Changing a nanobody against a DUF995 domain-containing protein

Target, from an Alphaproteobacteria bacterium: MRLDIGGMTLALALCTAAPGASAQGVLKLAQAASPSESATAQRLVGVAAWNTLVGNSLTGKEDGETLVEYYAPDGTAKSMLGNEISTGKWALVGETICFQYSDQNEMECYKLEVMGNTVTFTDQKGTGTRYEILKGNPKGL

Starting nanobody: QVQLVESGGGLVQAEGSLRLSCLVSGDTSGIKFMGWYRQAPGKQREFVARIRPRHGTSYADSVRGRFTISKDNSKKTLYLQMGSLQPEDTAVYYCRLGGDDDYWGQGTQVTVSS

Predicted complex (target, then binder):
């Protein structure tokens, strides 16, 4: 039976620099040191974060509907909102990731943070949106 | 703090066209999508079209192929190009910005005569 209650994804994926409560469990974590728990706590930003998403997907809720996005290595992005699928483009610009799903709209660029299985996209106004990472392309986008 | 002002409505004959504009002012932090809704007399407000930066555009089935939503960030303006208008498109059209916060404009009347 696999232990997946590593539950740690949460408290730590919040981009806080305050390790307070987590520090008090250090020895116990070492005893339960399954490789997956340690690996999932690492924080990635910028290009390093984006590289973990290329070839993978994300999911979340937007205005009551399920969103799934897939990011192909060739710069294609597919977005499924409910039953509606849109095709767009992604590109790295410095440490930001930029998207364009409609030729009539400008590219929109985001700062990226990955913590465990959670990714946060922060726009230029400082608005962050959090999603869960899905391995591969489960919706066949 | 955010204000939305619609314009471009009016009276038009069936099969005609109109372009609605929504001028956005104020701090749009927390906004994740923007769109158009409409309300005909005696009916509930209904979705017409929406832009989501992470998805692109969405349309109600009743307007797909006839209406086009777009935006111009430099002008802080959201547009709805309406073509092949029919009497059932008669309504007050509202601009909406949504996300962490939710804002509505005052509306602009579109009347399509046969």
């Amino acid at each position: 039976m696999r232990l997946d209650i590593g539950g740690m994804t949460l408290a730590l994926a919040l981009c806080t620099a305050a390790p307070g409560a987590s520090a008090q469990g250090v020895l116990k974590l070492a005893q339960a040191a399954s490789p997956s728990e340690s690996a999932t706590a690492q924080r990635l930003v910028g290009v390093a974060a984006w590289n973990t998403l290329v070839g993978n997907s994300l999911t979340g809720k937007e205005d009551g509907e399920t969103l799934v996005e897939y990011y192909a290595p060739d710069g294609t992005a597919k977005s499924m909102l409910g039953n509606e699928i849109s095709t767009g483009k992604w590109a790295l610009v410095g440490e930001t990731i930029c998207f364009q799903y409609s030729d009539q709209n400008e590219m929109e660029c985001y700062k990226l943070e990955v913590m465990g299985n959670t990714v946060t996209f922060t726009d230029q106004k400082g608005t962050g949106t959090r999603y869960e990472i899905l391995k591969g392309n489960p919706k066949g986008l | 703090q955010v204000q939305l002002v619609e314009s471009g409505g009016g009276l038009v004959q069936a099969e005609g066209s109109l372009r609605l504009s929504c001028l956005v002012s104020g701090d749009t932090s927390g906004i994740k999508f923007m769109g158009w809704y409409r309300q005909a007399p005696g009916k509930q407000r209904e979705f017409v079209a929406r832009i989501r930066p992470r998805h692109g555009t969405s349309y109600a089935d009743s307007v797909r192929g006839r209406f086009t939503i777009s935006k111009d960030n430099s002008k802080k303006t959201l547009y709805l190009q309406m073509g092949s208008l029919q009497p059932e498109d008669t309504a007050v059209y509202y601009c909406r910005l949504g996300g962490d916060d939710d804002y509505w404009g005052q509306g602009t009347q579109v009347t399509v005569s046969s």

The site lies on the target's strands and adjoining loops. It includes aromatic residues (F99, Y110, F121, Y131), acidic ones (E62, D63, E69, E84, E108) and a stretch from K125 to T129. The nanobody, or binder, meets it mainly through CDR1, CDR2 and nearby framework. Numbering runs sequentially along each chain, without an antibody scheme.

Nothing here is measured: the structures are computed, and each effect on binding is a judgment drawn from the predicted interface. Every round changes the parent, the best design so far.

1. Problem: What does P53I do in the binder's CDR2? Solution: Predicted binding is weaker. P53 rests against target E108, whereas isoleucine only grazes target Y110, and the binder shifts, trading contacts elsewhere. Proline's rigid ring may help hold this loop in shape. The parent keeps P53.

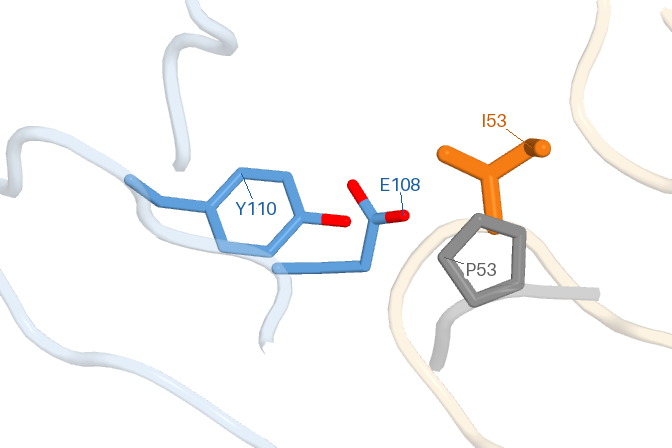
P53I beside target E108 and Y110, with the old side chain gray, the new one orange and target residues blue. These views use one predicted model apiece and draw its polar contacts as dashes; the text follows the consensus of the predictions, so the two can differ.

2. Problem: How does the binder fare with F33W in CDR1 and R96K in CDR3? Solution: The pair is predicted to be tolerated. F33 packs against target D63 and R96 forms a salt bridge with it; tryptophan hardly reaches D63, and lysine finds no lasting partner. These losses do not explain the even result. Neither change is kept.

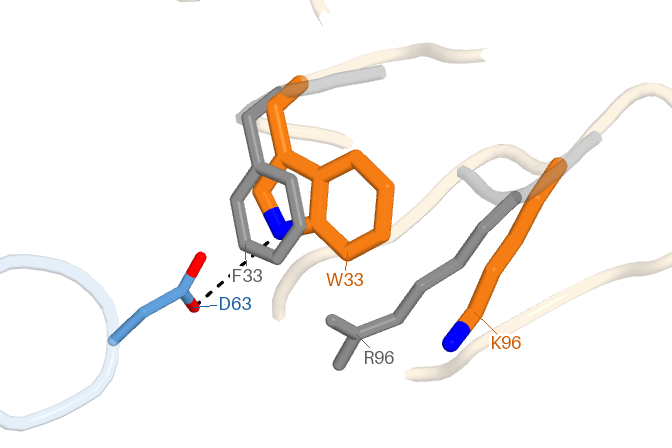
F33W and R96K with target D63.

3. Problem: What follows from G30S in CDR1 together with Y59H in CDR2? Solution: Computed binding goes down. The backbone of G30 hydrogen-bonds to target T127 and Y59 brushes target E84, but neither replacement holds a contact. Glycine may allow a backbone shape that serine disfavors, though either change could be responsible. The parent stays.

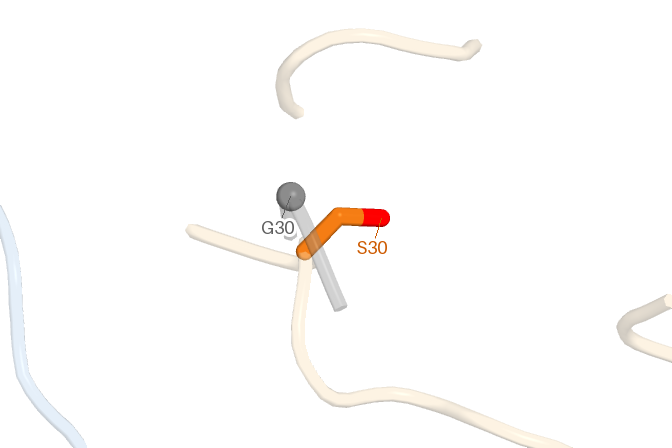
G30S, with the old binder laid onto the new pose and no target residue near enough to draw.

4. Problem: What happens with S58D in CDR2 and R96N in CDR3? Solution: The combination is predicted to be damaging. The hydrogen bond from S58 to target E84 disappears, as does the salt bridge from R96 to target D63. Aspartate plausibly repels E84, and asparagine has no charge to offer D63, but their effects cannot be separated. Both are dropped.

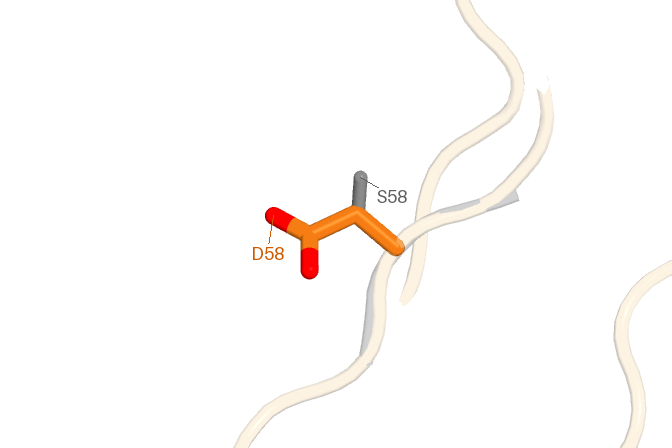
S58D, with the old binder laid onto the new pose and no target residue within drawing range.

5. Problem: Do S29E in CDR1 and R50K in CDR2 alter the picture? Solution: Predicted binding is about the same. S29 only skims target K125 and T127, while glutamate packs against target R130 and forms a salt bridge. Lysine loses the faint touch of R50 on target D63. The new charge pair brings no net gain, perhaps because water competes for it. The parent is unchanged.

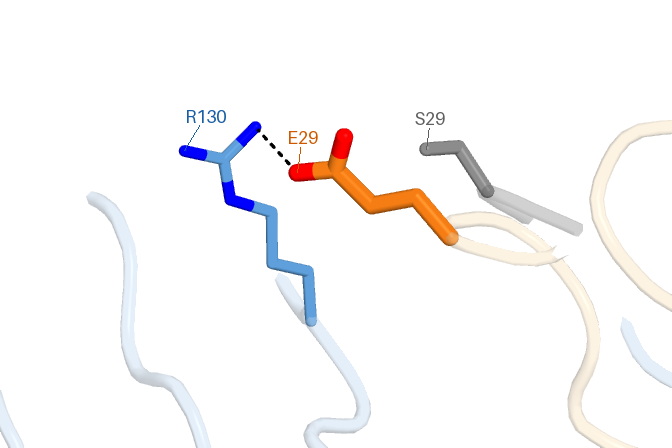
S29E and target R130, with the old binder laid onto the new pose.

6. Problem: What is the effect of F33Y in CDR1 with R54Y in CDR2? Solution: Predicted binding is weaker, and the binder cannot be placed with confidence. In the parent, F33 lies against target D63. R54 packs among target F99, Y110, F121 and Y131, forms a salt bridge with E69 and hydrogen-bonds to Y71 and Y131. A rigid tyrosine may fit this aromatic pocket poorly, but the uncertain pose and paired changes leave that open. Neither is kept.

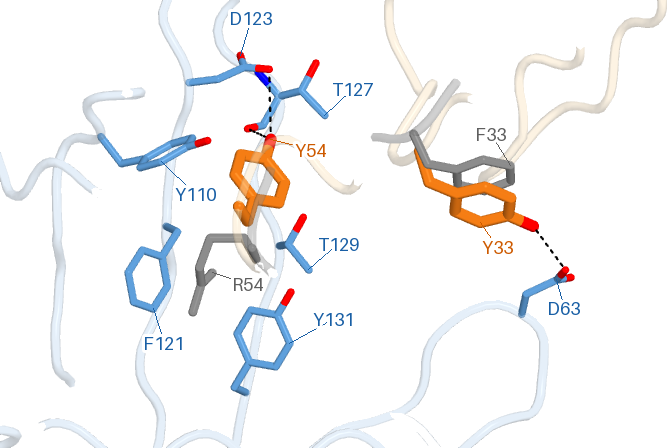
R54Y and F33Y with target D63, Y110, F121 and Y131 among the residues drawn.

7. Problem: How does S58N behave on its own? Solution: Computed binding holds level. Asparagine keeps serine's hydrogen bond to target E84 and adds some packing against it. A neutral hydrogen-bond donor seems to suit this acidic neighbor in either size. The parent retains S58.

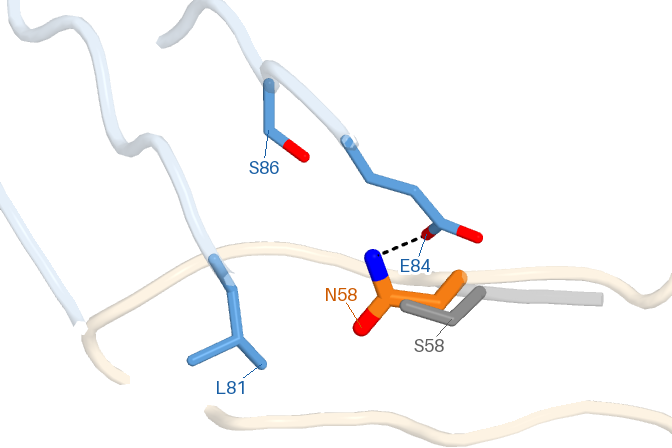
S58N near target L81, E84 and S86.

8. Problem: What comes of F33V together with P53E? Solution: Computed binding goes down. Valine only brushes target E62 and D63, where F33 packs on D63. Glutamate leaves proline's partner, target E108, for Y110 and sits near the like charge of D123. Binder R52 also loses its salt bridge to target E62. Repulsion, a looser loop or the smaller valine could each contribute. Both changes are discarded.

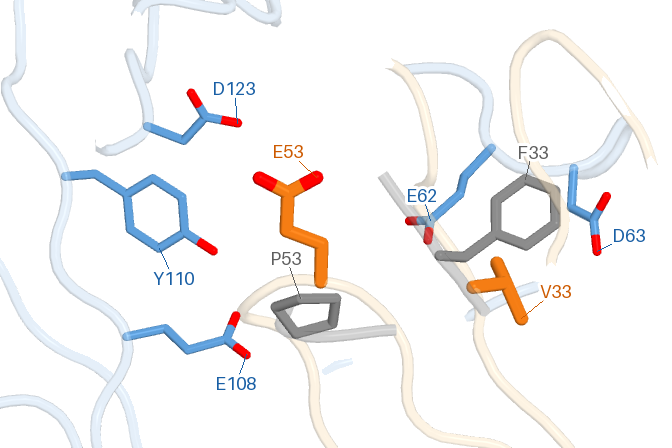
P53E and F33V with target E62, D63, E108, Y110 and D123.

9. Problem: What does R54L do? Solution: Predicted binding is stronger. Leucine gives up arginine's salt bridge to target E69 and hydrogen bonds to Y71 and Y131, yet still packs against F99, Y110, F121 and Y131. Its backbone now hydrogen-bonds to target Y101 and Y110, and binder H55 gains contacts with target L67 and Y131. The aromatic pocket appears to prefer a compact nonpolar side chain, which avoids the cost of burying a charge. This design becomes the parent.

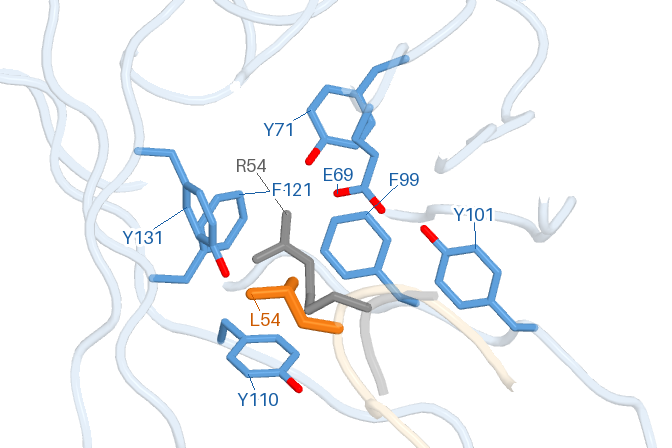
R54L among target E69, Y71, F99, Y101, Y110, F121 and Y131.

10. Problem: What is the result of T28E in CDR1? Solution: The change is predicted to be tolerated. Threonine and glutamate both pack against target K125. The opposite charges look well matched, but no salt bridge appears, which may be why nothing is gained. The parent keeps T28.

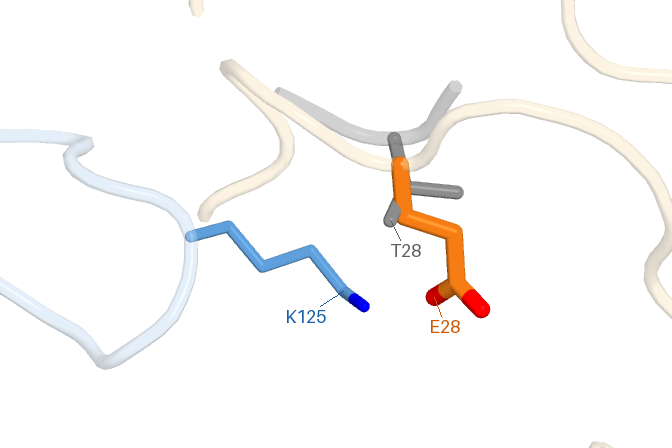
T28E next to target K125.

11. Problem: How does R96K fare alone in this parent? Solution: It is predicted to be damaging. R96 now makes only glancing contact with target D63, and lysine makes none that lasts. Binder L54 also loses its backbone hydrogen bond to target Y101, so the cost may be indirect. Since round 2 tolerates K96 alongside W33 in an earlier parent, context seems to matter. R96 stays.

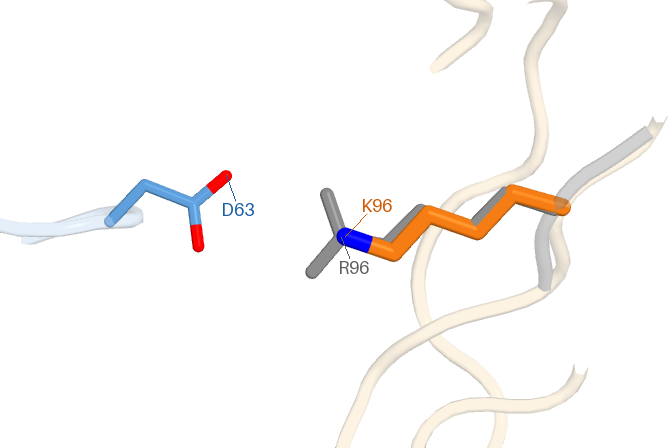
R96K with target D63.

12. Problem: What happens with G30N in CDR1 and I51N in CDR2? Solution: Predicted binding is much weaker. N30 loses the backbone hydrogen bond to target T127, while position 51 just grazes target N105 before and after. Binder K32 and N73 lose their packing on target T127 and E106, respectively. As in round 3, replacing G30 may distort CDR1, though a polar residue at 51 could also unsettle the nanobody. Both are dropped.

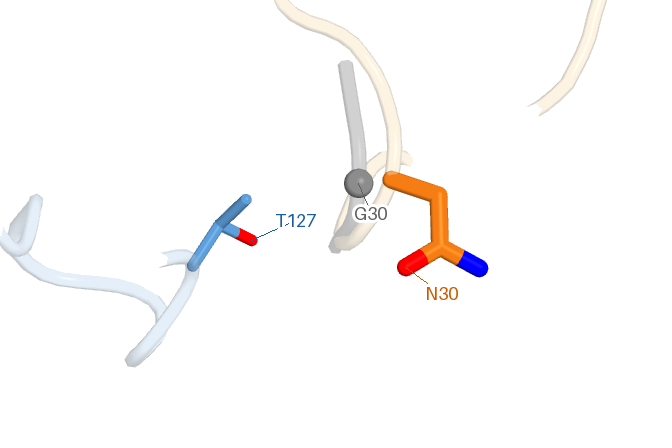
G30N with target T127.

13. Problem: What do K32Y in CDR1 and G56F in CDR2 do together? Solution: Computed binding goes down sharply, and no reliable pose emerges. In the parent, K32 packs against target T127 and T129, and G56 lies lightly against target S86 and Y101. There may be no room for a ring at one or both positions, but the contacts cannot say which. The parent stands.

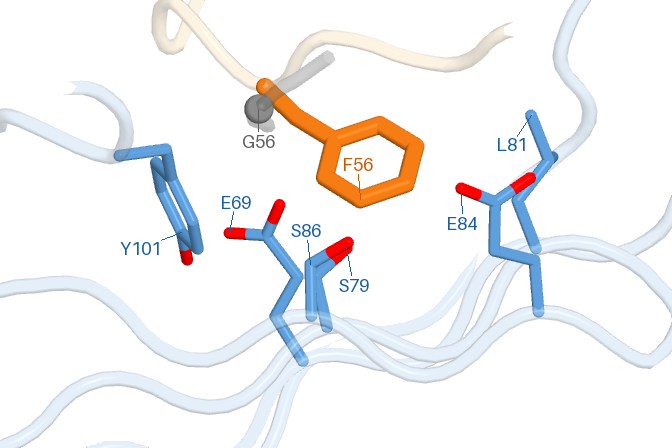
G56F with target E69, S79, L81, E84, S86 and Y101.

14. Problem: How does the binder respond to S58E? Solution: Predicted binding is weaker. Glutamate loses serine's hydrogen bond to target E84, and the binder shifts. Binder P53 and H55 find new contacts, but G30 and K32 let go of target T127. With serine and asparagine both accepted here and aspartate part of a damaging pair, repulsion from E84 is the likely cause. S58 remains.

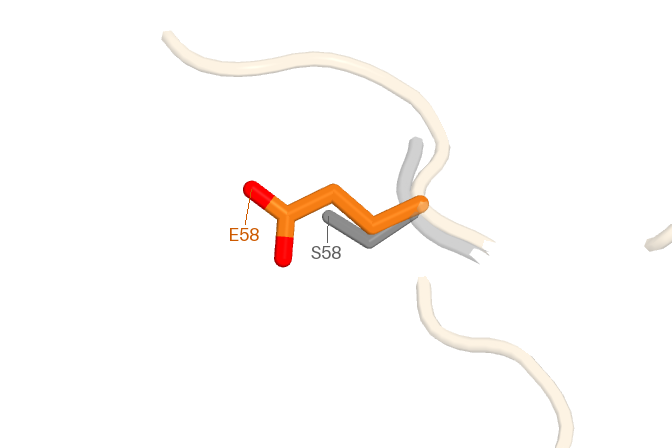
S58E, with the old binder laid onto the new pose and no target residue close enough to show.

15. Problem: What follows from T28R with L54H? Solution: The pair is predicted to be very damaging. Arginine packs against target K125 as threonine does, but brings like charges together. Histidine keeps leucine's aromatic neighbors and hydrogen-bonds to target Y131, while losing the backbone bond to Y110. Repulsion at 28, a polar ring in the pocket, or both may be responsible. Neither change is kept.

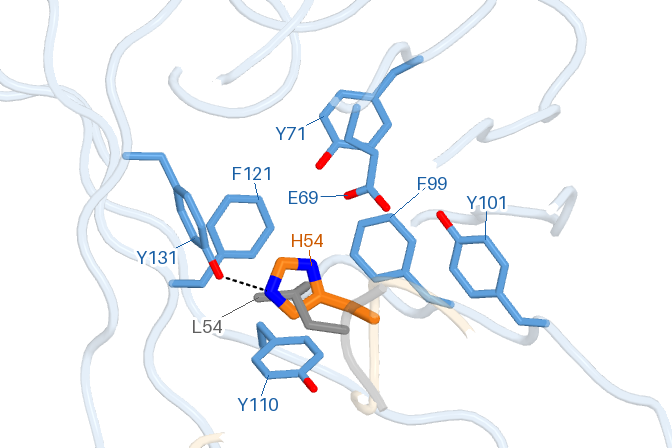
L54H among target E69, Y71, F99, Y101, Y110, F121 and Y131.

16. Problem: What does H55N do in CDR2? Solution: Computed binding goes up. Histidine packs against target L67, E69 and Y131, hydrogen-bonding to the last two. Asparagine instead hydrogen-bonds to the backbone of target F99 and E106, packs against F99 and E108, and bonds to Y110 through its own backbone. Binder R52 gains a hydrogen bond to target S79, and P53 moves from target E108 to E62. The small amide, both donor and acceptor, seems to let the loop settle against the target's backbone. This is the new parent.

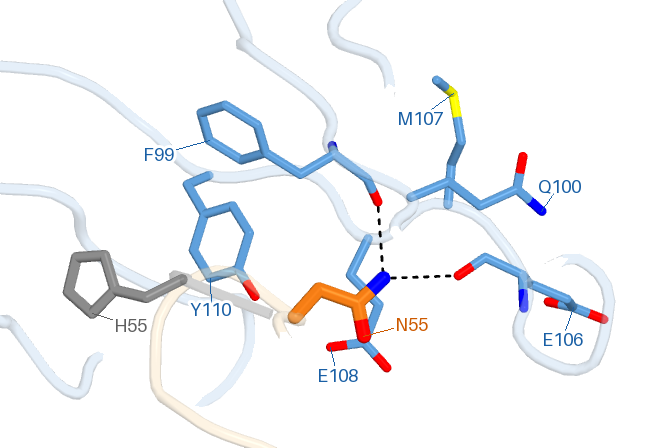
H55N with target F99, E106, E108 and Y110 among the residues drawn, and the old binder laid onto the new pose.

17. Problem: What is the effect of T28E combined with S29L? Solution: Together they are predicted to be advantageous. In the parent, T28 only skims target K125, and S29 only skims K125 and T127. Now E28 packs against K125 and L29 against target G126, while binder P53 gains a backbone hydrogen bond to target Y110. Longer side chains probably seat CDR1 more snugly. T28E alone is neutral in round 10, but that parent differs, so leucine cannot take sole credit. Both carry forward.

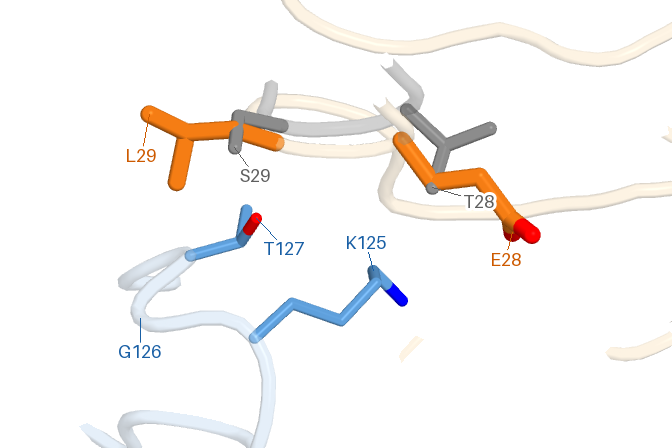
S29L and T28E with target K125, G126 and T127.

18. Problem: How does the binder fare with L29D and L54R? Solution: Predicted binding is far weaker. Aspartate trades packing on target G126 for a hydrogen bond to T127. Arginine keeps leucine's aromatic neighbors and adds salt bridges to target E62 and E69, but binder N55 loses its hydrogen bonds to target F99 and Y110. In line with round 9, charge in the pocket may cost more than its salt bridges return, though L29D may share the blame. The parent is retained.

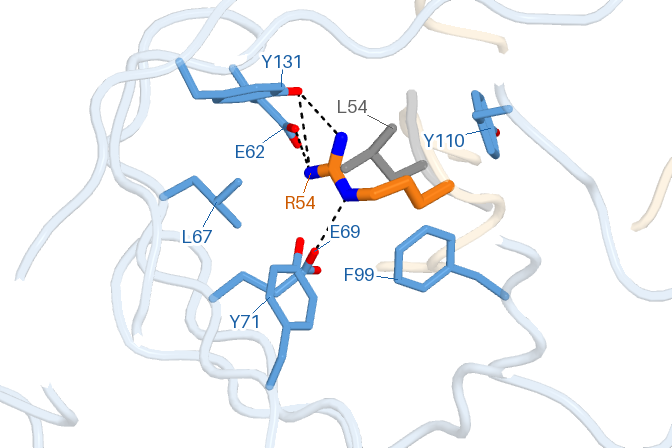
L54R with target E62, L67, E69, Y71, F99, Y110 and Y131.

The best design comes from round 17 and carries T28E, S29L, R54L and H55N. Its predicted binding is far stronger than that of the starting nanobody, and its interface is modelled with confidence.

Final nanobody: QVQLVESGGGLVQAEGSLRLSCLVSGDELGIKFMGWYRQAPGKQREFVARIRPLNGTSYADSVRGRFTISKDNSKKTLYLQMGSLQPEDTAVYYCRLGGDDDYWGQGTQVTVSS

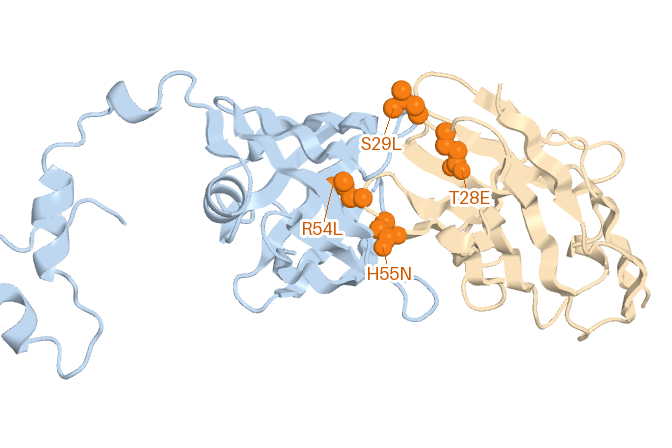
The whole final complex, with the target pale blue, the binder pale orange and side chains that differ from the start as orange spheres.

What does this target want? The predictions favor an interface centered on CDR2: proline at 53, a compact nonpolar leucine at 54 against target F99, Y110, F121 and Y131, and asparagine at 55 to bond with the target's backbone. Position 58 suits a neutral donor, serine or asparagine, facing target E84. In CDR1, they favor E28 and L29 together against target K125 and G126, with G30 and K32 at T127.

Around this core, the final model pairs positive binder residues with target acids: R50 and R96 with D63, R52 with E62 and E69, R64 with E84, and K71 with E108. Most of these pairings are not tested individually.

The predictions argue against an acid at 58, arginine at 54, isoleucine at 53 and, depending on context, lysine at 96. Paired changes also suggest avoiding replacements of G30, a positive charge at 28, an acid at 53 and rings at 32, 54 or 56. Extra salt bridges alone are no promise of stronger predicted binding.